# Mutating a nanobody against desulfoferrodoxin

The starting design is a nanobody set against bacterial desulfoferrodoxin, with all three CDR loops facing a mostly loop-built surface. All structures and outcomes here come from a structure prediction model and its interface score, not from experiments.

Target: MTNKLEVYKCEVCGIVAETLDEGAGEMICCGQPMQLMAERTGDPAEEKHVPFVEPLADGIIVRLGQNAAHPMEPTHFIQWVEVIVPDGRTNRQFLTPGQEPHARFTGVDPDGLIVRAMCNVHGLWRS

Starting nanobody: QVQLQESGGGLVQAGGSLRLSCAASGRTEEINAMGWFRQAPGKEREFVTAISGSGYITNYADSVKGRFTISRDNAKNTAYLQMNSLKPEDTAVYYCAGAAVGPEYDEEYYDYWGQGTQVTVSS

Numbering is sequential along each chain, not an antibody scheme. CDR1 lies against target Gln35, Ala38 and Arg40. CDR2 gathers around target Glu11, hydrogen bonding to it through Ser52, Gly53 and Ser54. CDR3 covers target His76, Val121 and His122, and its Asp111 forms a salt bridge with target Arg40. Every mutation is in the binder, and each candidate is built on and compared with the current lead, initially this design.

## CDR2 and the neighboring loops

The first candidate is S52L, replacing a serine that packs against and hydrogen bonds to target Glu11. It is far inferior by the score, with no reliable pose. Leucine cannot donate that bond and is probably too bulky here.

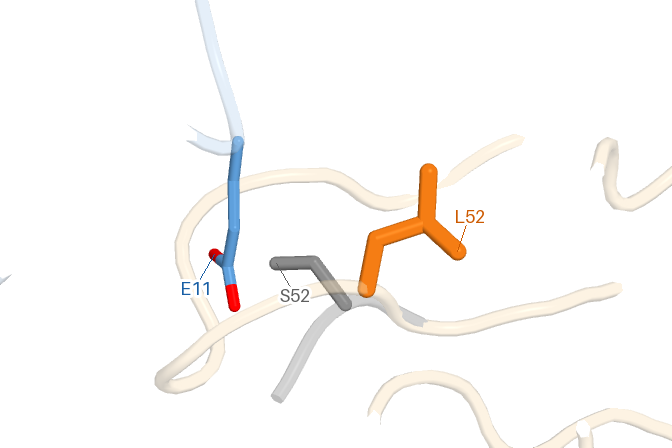
S52L overlaid on the earlier pose near Glu11, with the old side chain gray, the new one orange and target residues blue. The close-ups each come from a single predicted structure, whose polar contacts are dashed; some don't hold up in repeat predictions, and the text doesn't count them.

Next come N32D, G53N, Y56K and A100L, at positions touching target Gln35, Glu11, Gln32 and Arg40, respectively. The score puts this candidate far below the lead. The model cannot place it confidently, and no single mutation can be blamed.

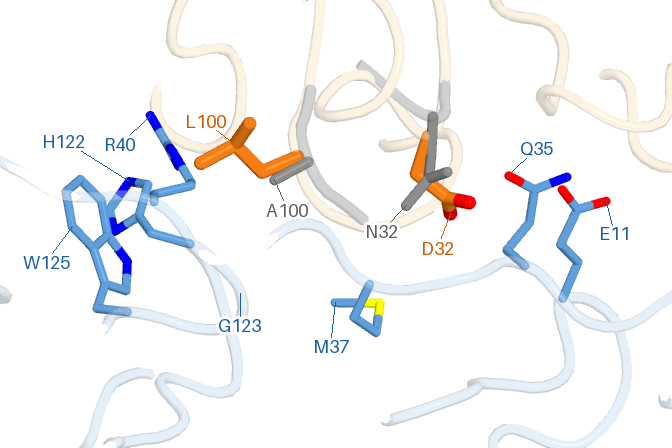
A100L and N32D overlaid on the earlier pose, among target Glu11, Gln35, Arg40 and His122.

E30Y replaces a CDR1 glutamate resting on target Arg40. It proves superior and becomes the current lead. Tyr30 covers both target Ala38 and Arg40, while binder Ala100 leaves Arg40. The ring's broader surface may explain the gain.

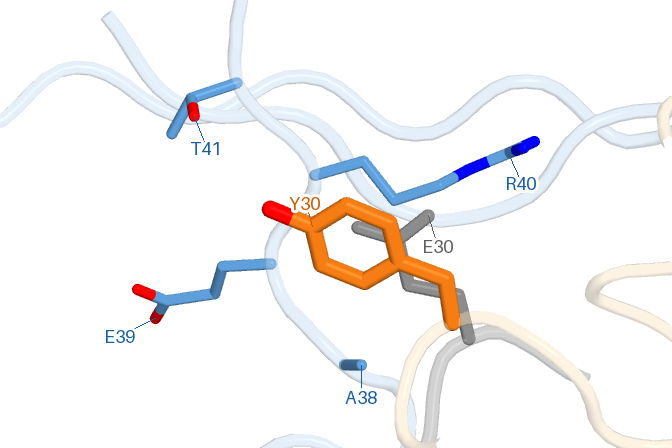
E30Y beside target Ala38, Glu39, Arg40 and Thr41.

S54N and Y56I alter a serine hydrogen bonded to target Glu11 and a tyrosine lying on target Gln32 and Pro33. The score is about level, so the lead stays. Ile56 keeps Gln32, but binder positions 52 to 54 lose their hydrogen bonds to Glu11, suggesting that this network is dispensable.

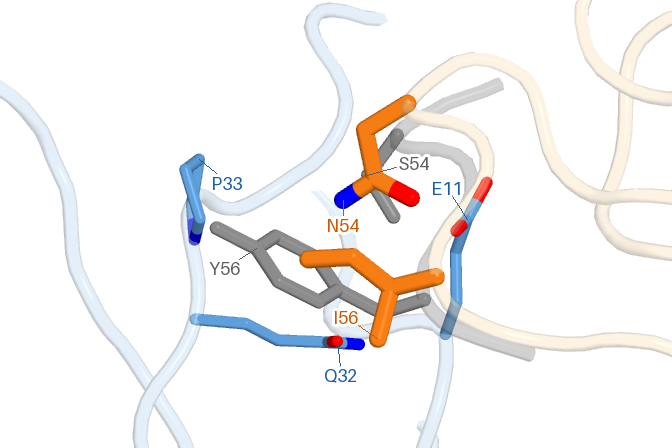
S54N and Y56I near target Glu11, Gln32 and Pro33.

G53V adds a side chain where the backbone hydrogen bonds to target Glu11. This candidate is superior by the score and takes the lead. Val53 only grazes target Gln35, and CDR2 loosens around Glu11. However, binder Asn32 gains a backbone hydrogen bond to Gln35, and Ala100 and Val101 reach target Arg40 and His122, respectively. The benefit seems to come from reseating the other loops.

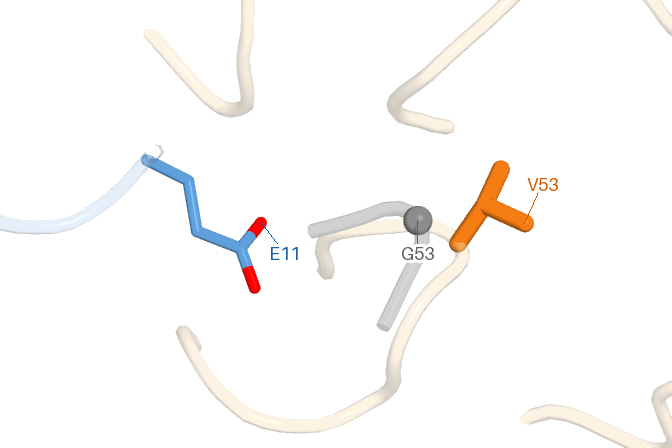
G53V near target Glu11.

## CDR1 and CDR3 around Arg40 and Val121

E29D, P103A, E104K and Y112R arrive together. Glu29 rests on target Ala38, Pro103 and Glu104 have no steady partner, and Tyr112 packs against and hydrogen bonds to target Arg40. The set is superior, and all four are carried forward. Asp29 keeps Ala38, Ala103 and Lys104 brush target Glu11, and Arg112 puts a like charge beside Arg40. Removing an acid near Glu11 might help, but the contacts do not clearly explain the gain.

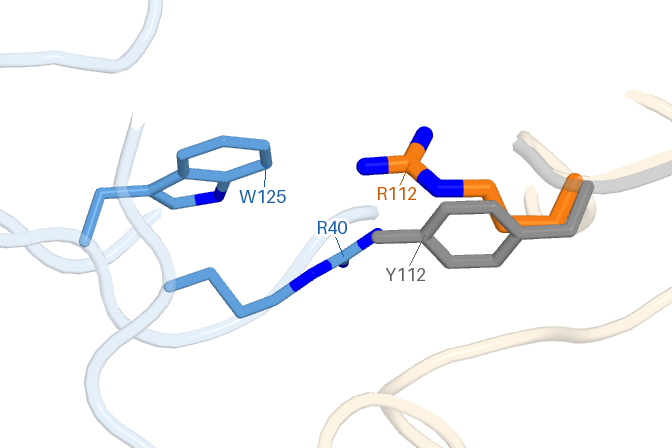
Y112R beside target Arg40 and Trp125.

Y109L changes the CDR3 ring lying on target Val121. The result is inferior and is dropped. Leu109 still touches Val121, so the contacts reveal little; a flat ring may simply fit better.

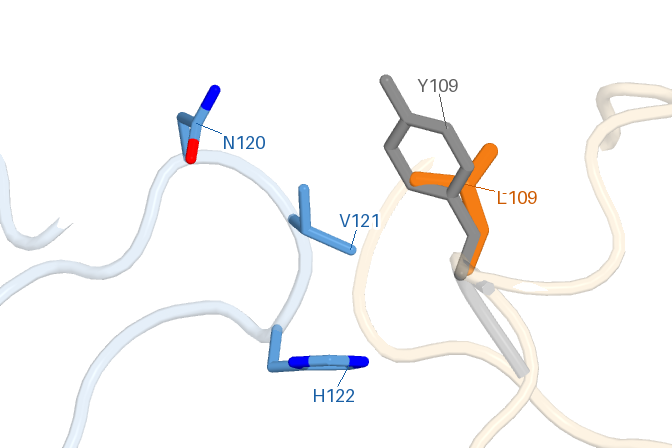
Y109L beside target Asn120, Val121 and His122.

D29N neutralizes the aspartate on target Ala38. The score hardly moves, and Asp29 stays. Asn29 makes only a glancing contact, so neither the charge nor close packing appears essential.

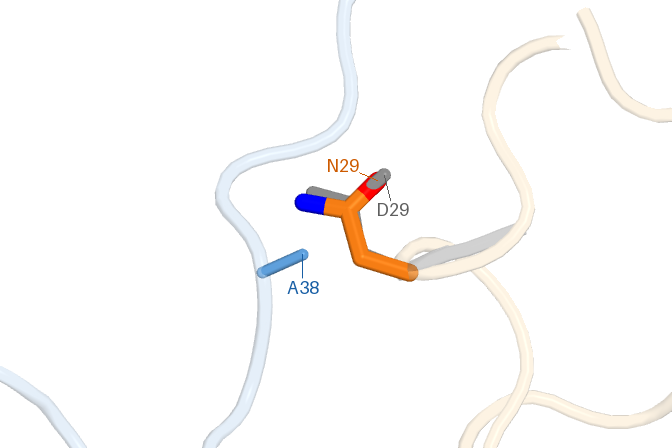
D29N near target Ala38.

## The CDR2 and CDR3 face

The next candidate combines S52N, Y56F, A100V and V101D. Ser52 bonds to target Glu11, Tyr56 covers Gln32 and Pro33, Ala100 touches Arg40 and His122, and Val101 touches Val121. By the score it is far inferior. Yet Asn52 hydrogen bonds to target Glu11 and Gln32, Phe56 keeps its partners, and Asp101 forms a salt bridge with target Lys9. Val100 shifts from Arg40 toward target Gly123, and binder Asp29 and Glu108 lose packing. The new polar contacts may not repay the cost of displacing water, though the cause is not isolated.

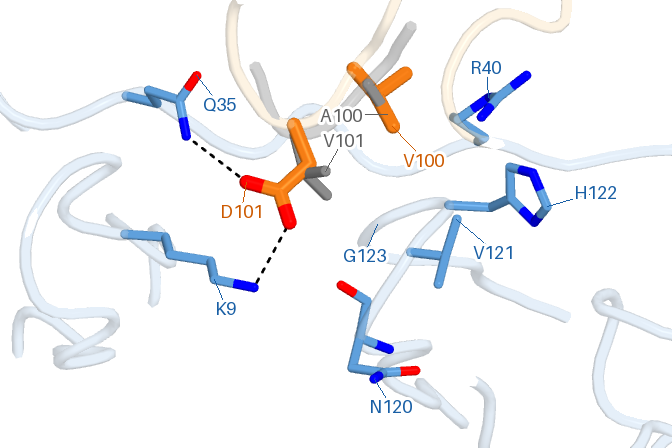
V101D and A100V among target Lys9, Gln35, Arg40, Val121 and His122.

S54A removes a hydroxyl from a residue now only skimming target Glu11. It is roughly even with the lead and is not kept. Ala54 has no steady contact, consistent with a peripheral position.

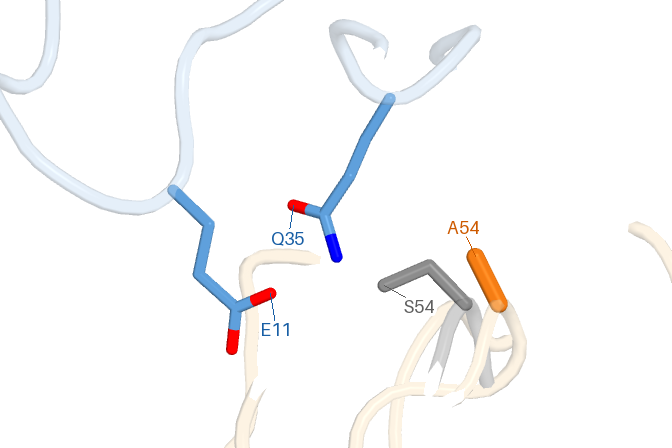
S54A near target Glu11 and Gln35.

Y30E restores the original glutamate where tyrosine lies on target Arg40, while V101Y enlarges the valine on target Val121. The pair scores as superior and becomes the current lead. Glu30 now forms a salt bridge with Arg40. Tyr101 packs across target Lys9, Cys10 and Glu11 and hydrogen bonds to the Cys10 backbone. Binder Arg27 also bonds to the backbone of target Glu39, and binder Gly102 to Gln35. Either mutation, or both, could be responsible.

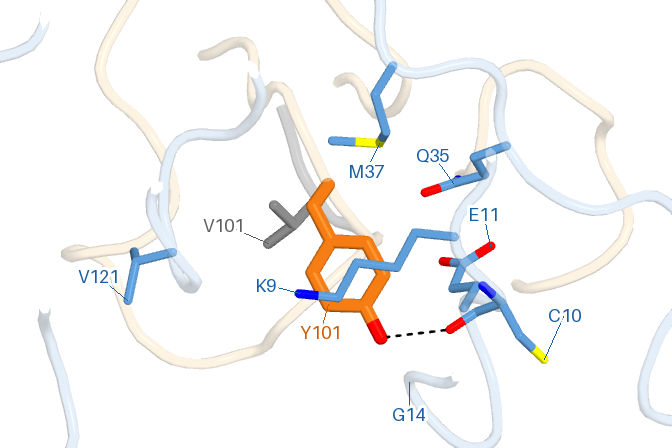
V101Y among target Lys9, Cys10, Glu11, Gln35 and Val121.

Y101R swaps that ring on target Lys9, Cys10 and Glu11 for arginine. It is far inferior, and no dependable pose emerges. Arginine likely forfeits the ring's fit while bringing positive charge toward Lys9.

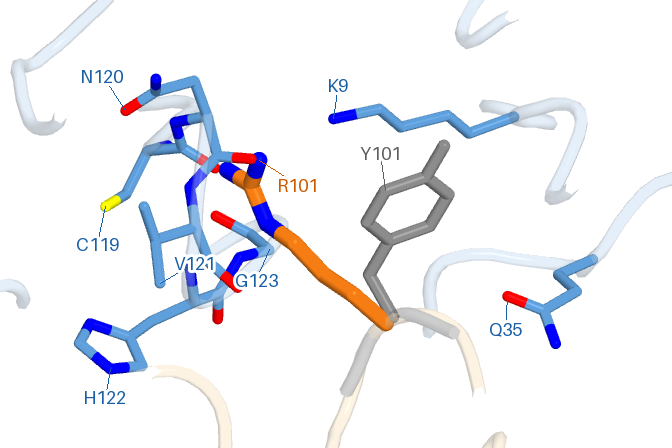
Y101R overlaid on the earlier pose, near target Lys9, Gln35 and Val121.

S52K lengthens a serine that now lightly touches target Glu11 and Gln35. The score ranks it far below the lead. Lys52 forms a salt bridge with Glu11, but binder Asn32 loses its backbone bond to Gln35, and Tyr56 and Ile57 leave target Gln32. As with leucine and possibly asparagine, a larger residue seems to crowd this spot.

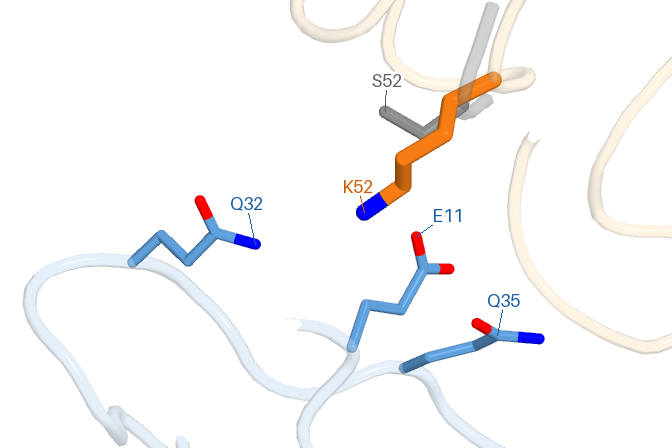
S52K beside target Glu11, Gln32 and Gln35.

## Contacts from Gln35 to His122

N32F replaces the CDR1 asparagine that packs on target Gln35 and hydrogen bonds to it and to the Leu36 backbone. This candidate is far inferior. Phe32 finds no steady partner, and although CDR2 regains bonds to target Glu11, packing on target Ala38, Gln32 and Cys10 is lost. A ring apparently cannot stand in for the compact amide.

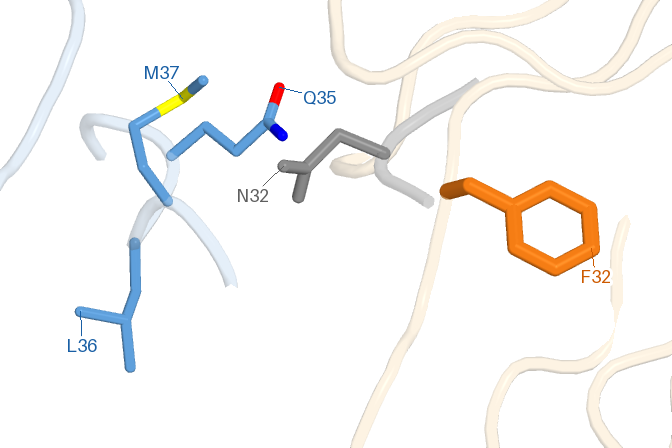
N32F beside target Gln35, Leu36 and Met37.

K104D and D111I change a lysine brushing target Glu11 and an aspartate that pairs with target Arg40 and rests on His122. The outcome is far inferior, without a trustworthy pose. Losing the salt bridge is a plausible cause, as is placing an acid near Glu11.

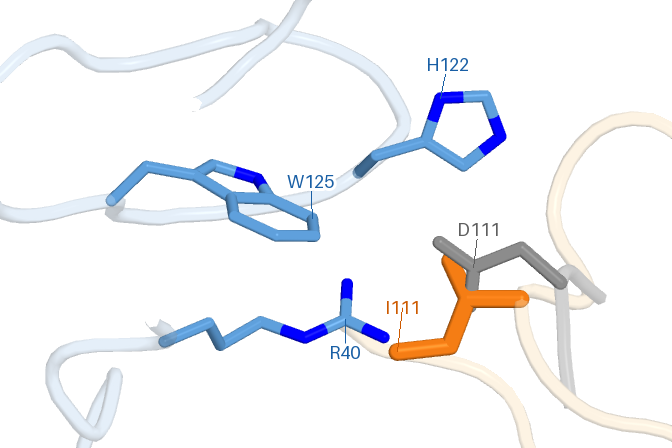
D111I overlaid on the earlier pose, near target Arg40, His122 and Trp125.

N32D, Y56L, I57T and G102A follow. Asn32 and Gly102 hydrogen bond to target Gln35, with Asn32 also holding Leu36; Tyr56 covers target Gln32 and Pro33, and Ile57 touches Glu11 and Gln32. The combination is inferior by the score. Leu56 keeps only Gln32, Thr57 bonds to Glu11, and Ala102 packs on it. Asp32 loses its hydrogen bonds and sits near the like charge of Glu11, while binder Glu30 loses its salt bridge. Repulsion may contribute, but the four effects cannot be separated.

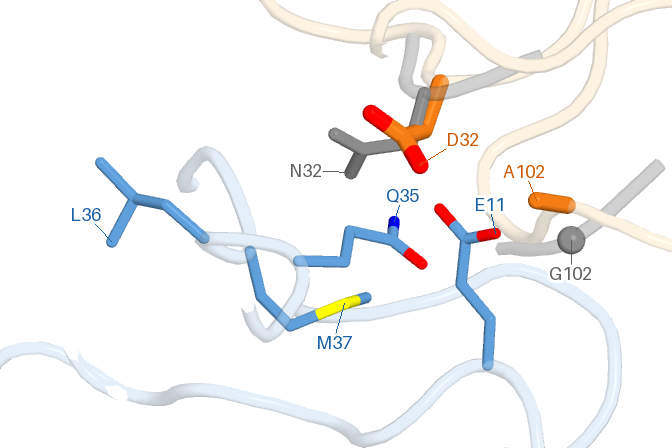
N32D and G102A among target Glu11, Gln35, Leu36 and Met37.

Y109F removes the hydroxyl from the ring on target Val121. The score is essentially unchanged, and Tyr109 stays. Phe109 keeps the contact, which, given the leucine result, suggests that the ring matters more than its hydroxyl.

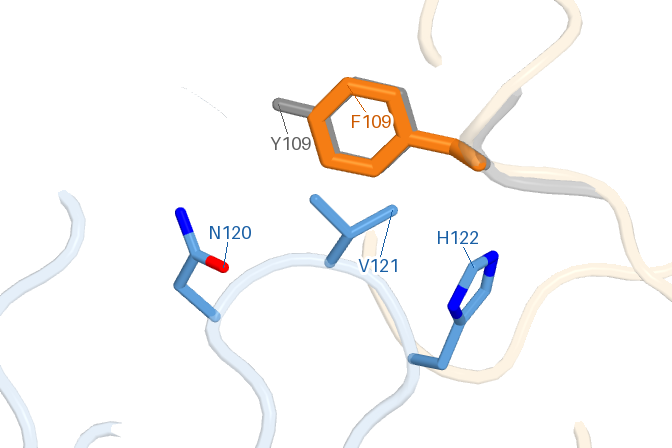
Y109F beside target Asn120, Val121 and His122.

## What this target wants from a binder

The best design carries E29D, G53V, V101Y, P103A, E104K and Y112R. It is far superior to the start by the score, with a confidently predicted interface.

Final nanobody: QVQLQESGGGLVQAGGSLRLSCAASGRTDEINAMGWFRQAPGKEREFVTAISVSGYITNYADSVKGRFTISRDNAKNTAYLQMNSLKPEDTAVYYCAGAAYGAKYDEEYYDRWGQGTQVTVSS

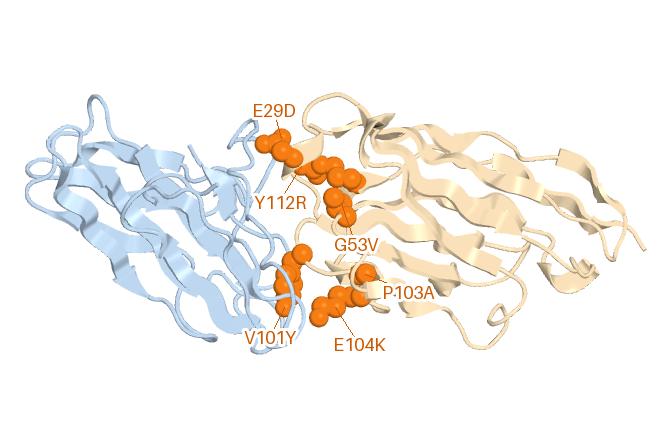
The final complex, with the target pale blue, the binder pale orange and side chains differing from the start as orange spheres.

The predictions favor an interface carried by CDR1 and CDR3. They favor asparagine at binder position 32 against target Gln35 and Leu36, tyrosine at 101 across target Lys9 to Glu11, and an aromatic ring at 109 on target Val121. Target Arg40 pairs with binder Glu30 and Asp111, though neither salt bridge is shown to be essential on its own, and tyrosine also suits position 30. Binder Glu108 holds target His76 and His122 but is never mutated.

In CDR2, the predictions favor a small serine at 52 and valine over glycine at 53. Position 54 is tolerant, as is 29 in CDR1. They disfavor bulk at 52 or 32, arginine at 101 and leucine at 109. Acids at 32 or 101 and larger residues at 100 are also suspect, though they appear only in combinations. An added salt bridge or hydrogen bond to target Glu11 does not improve predicted binding when the surrounding contacts give way.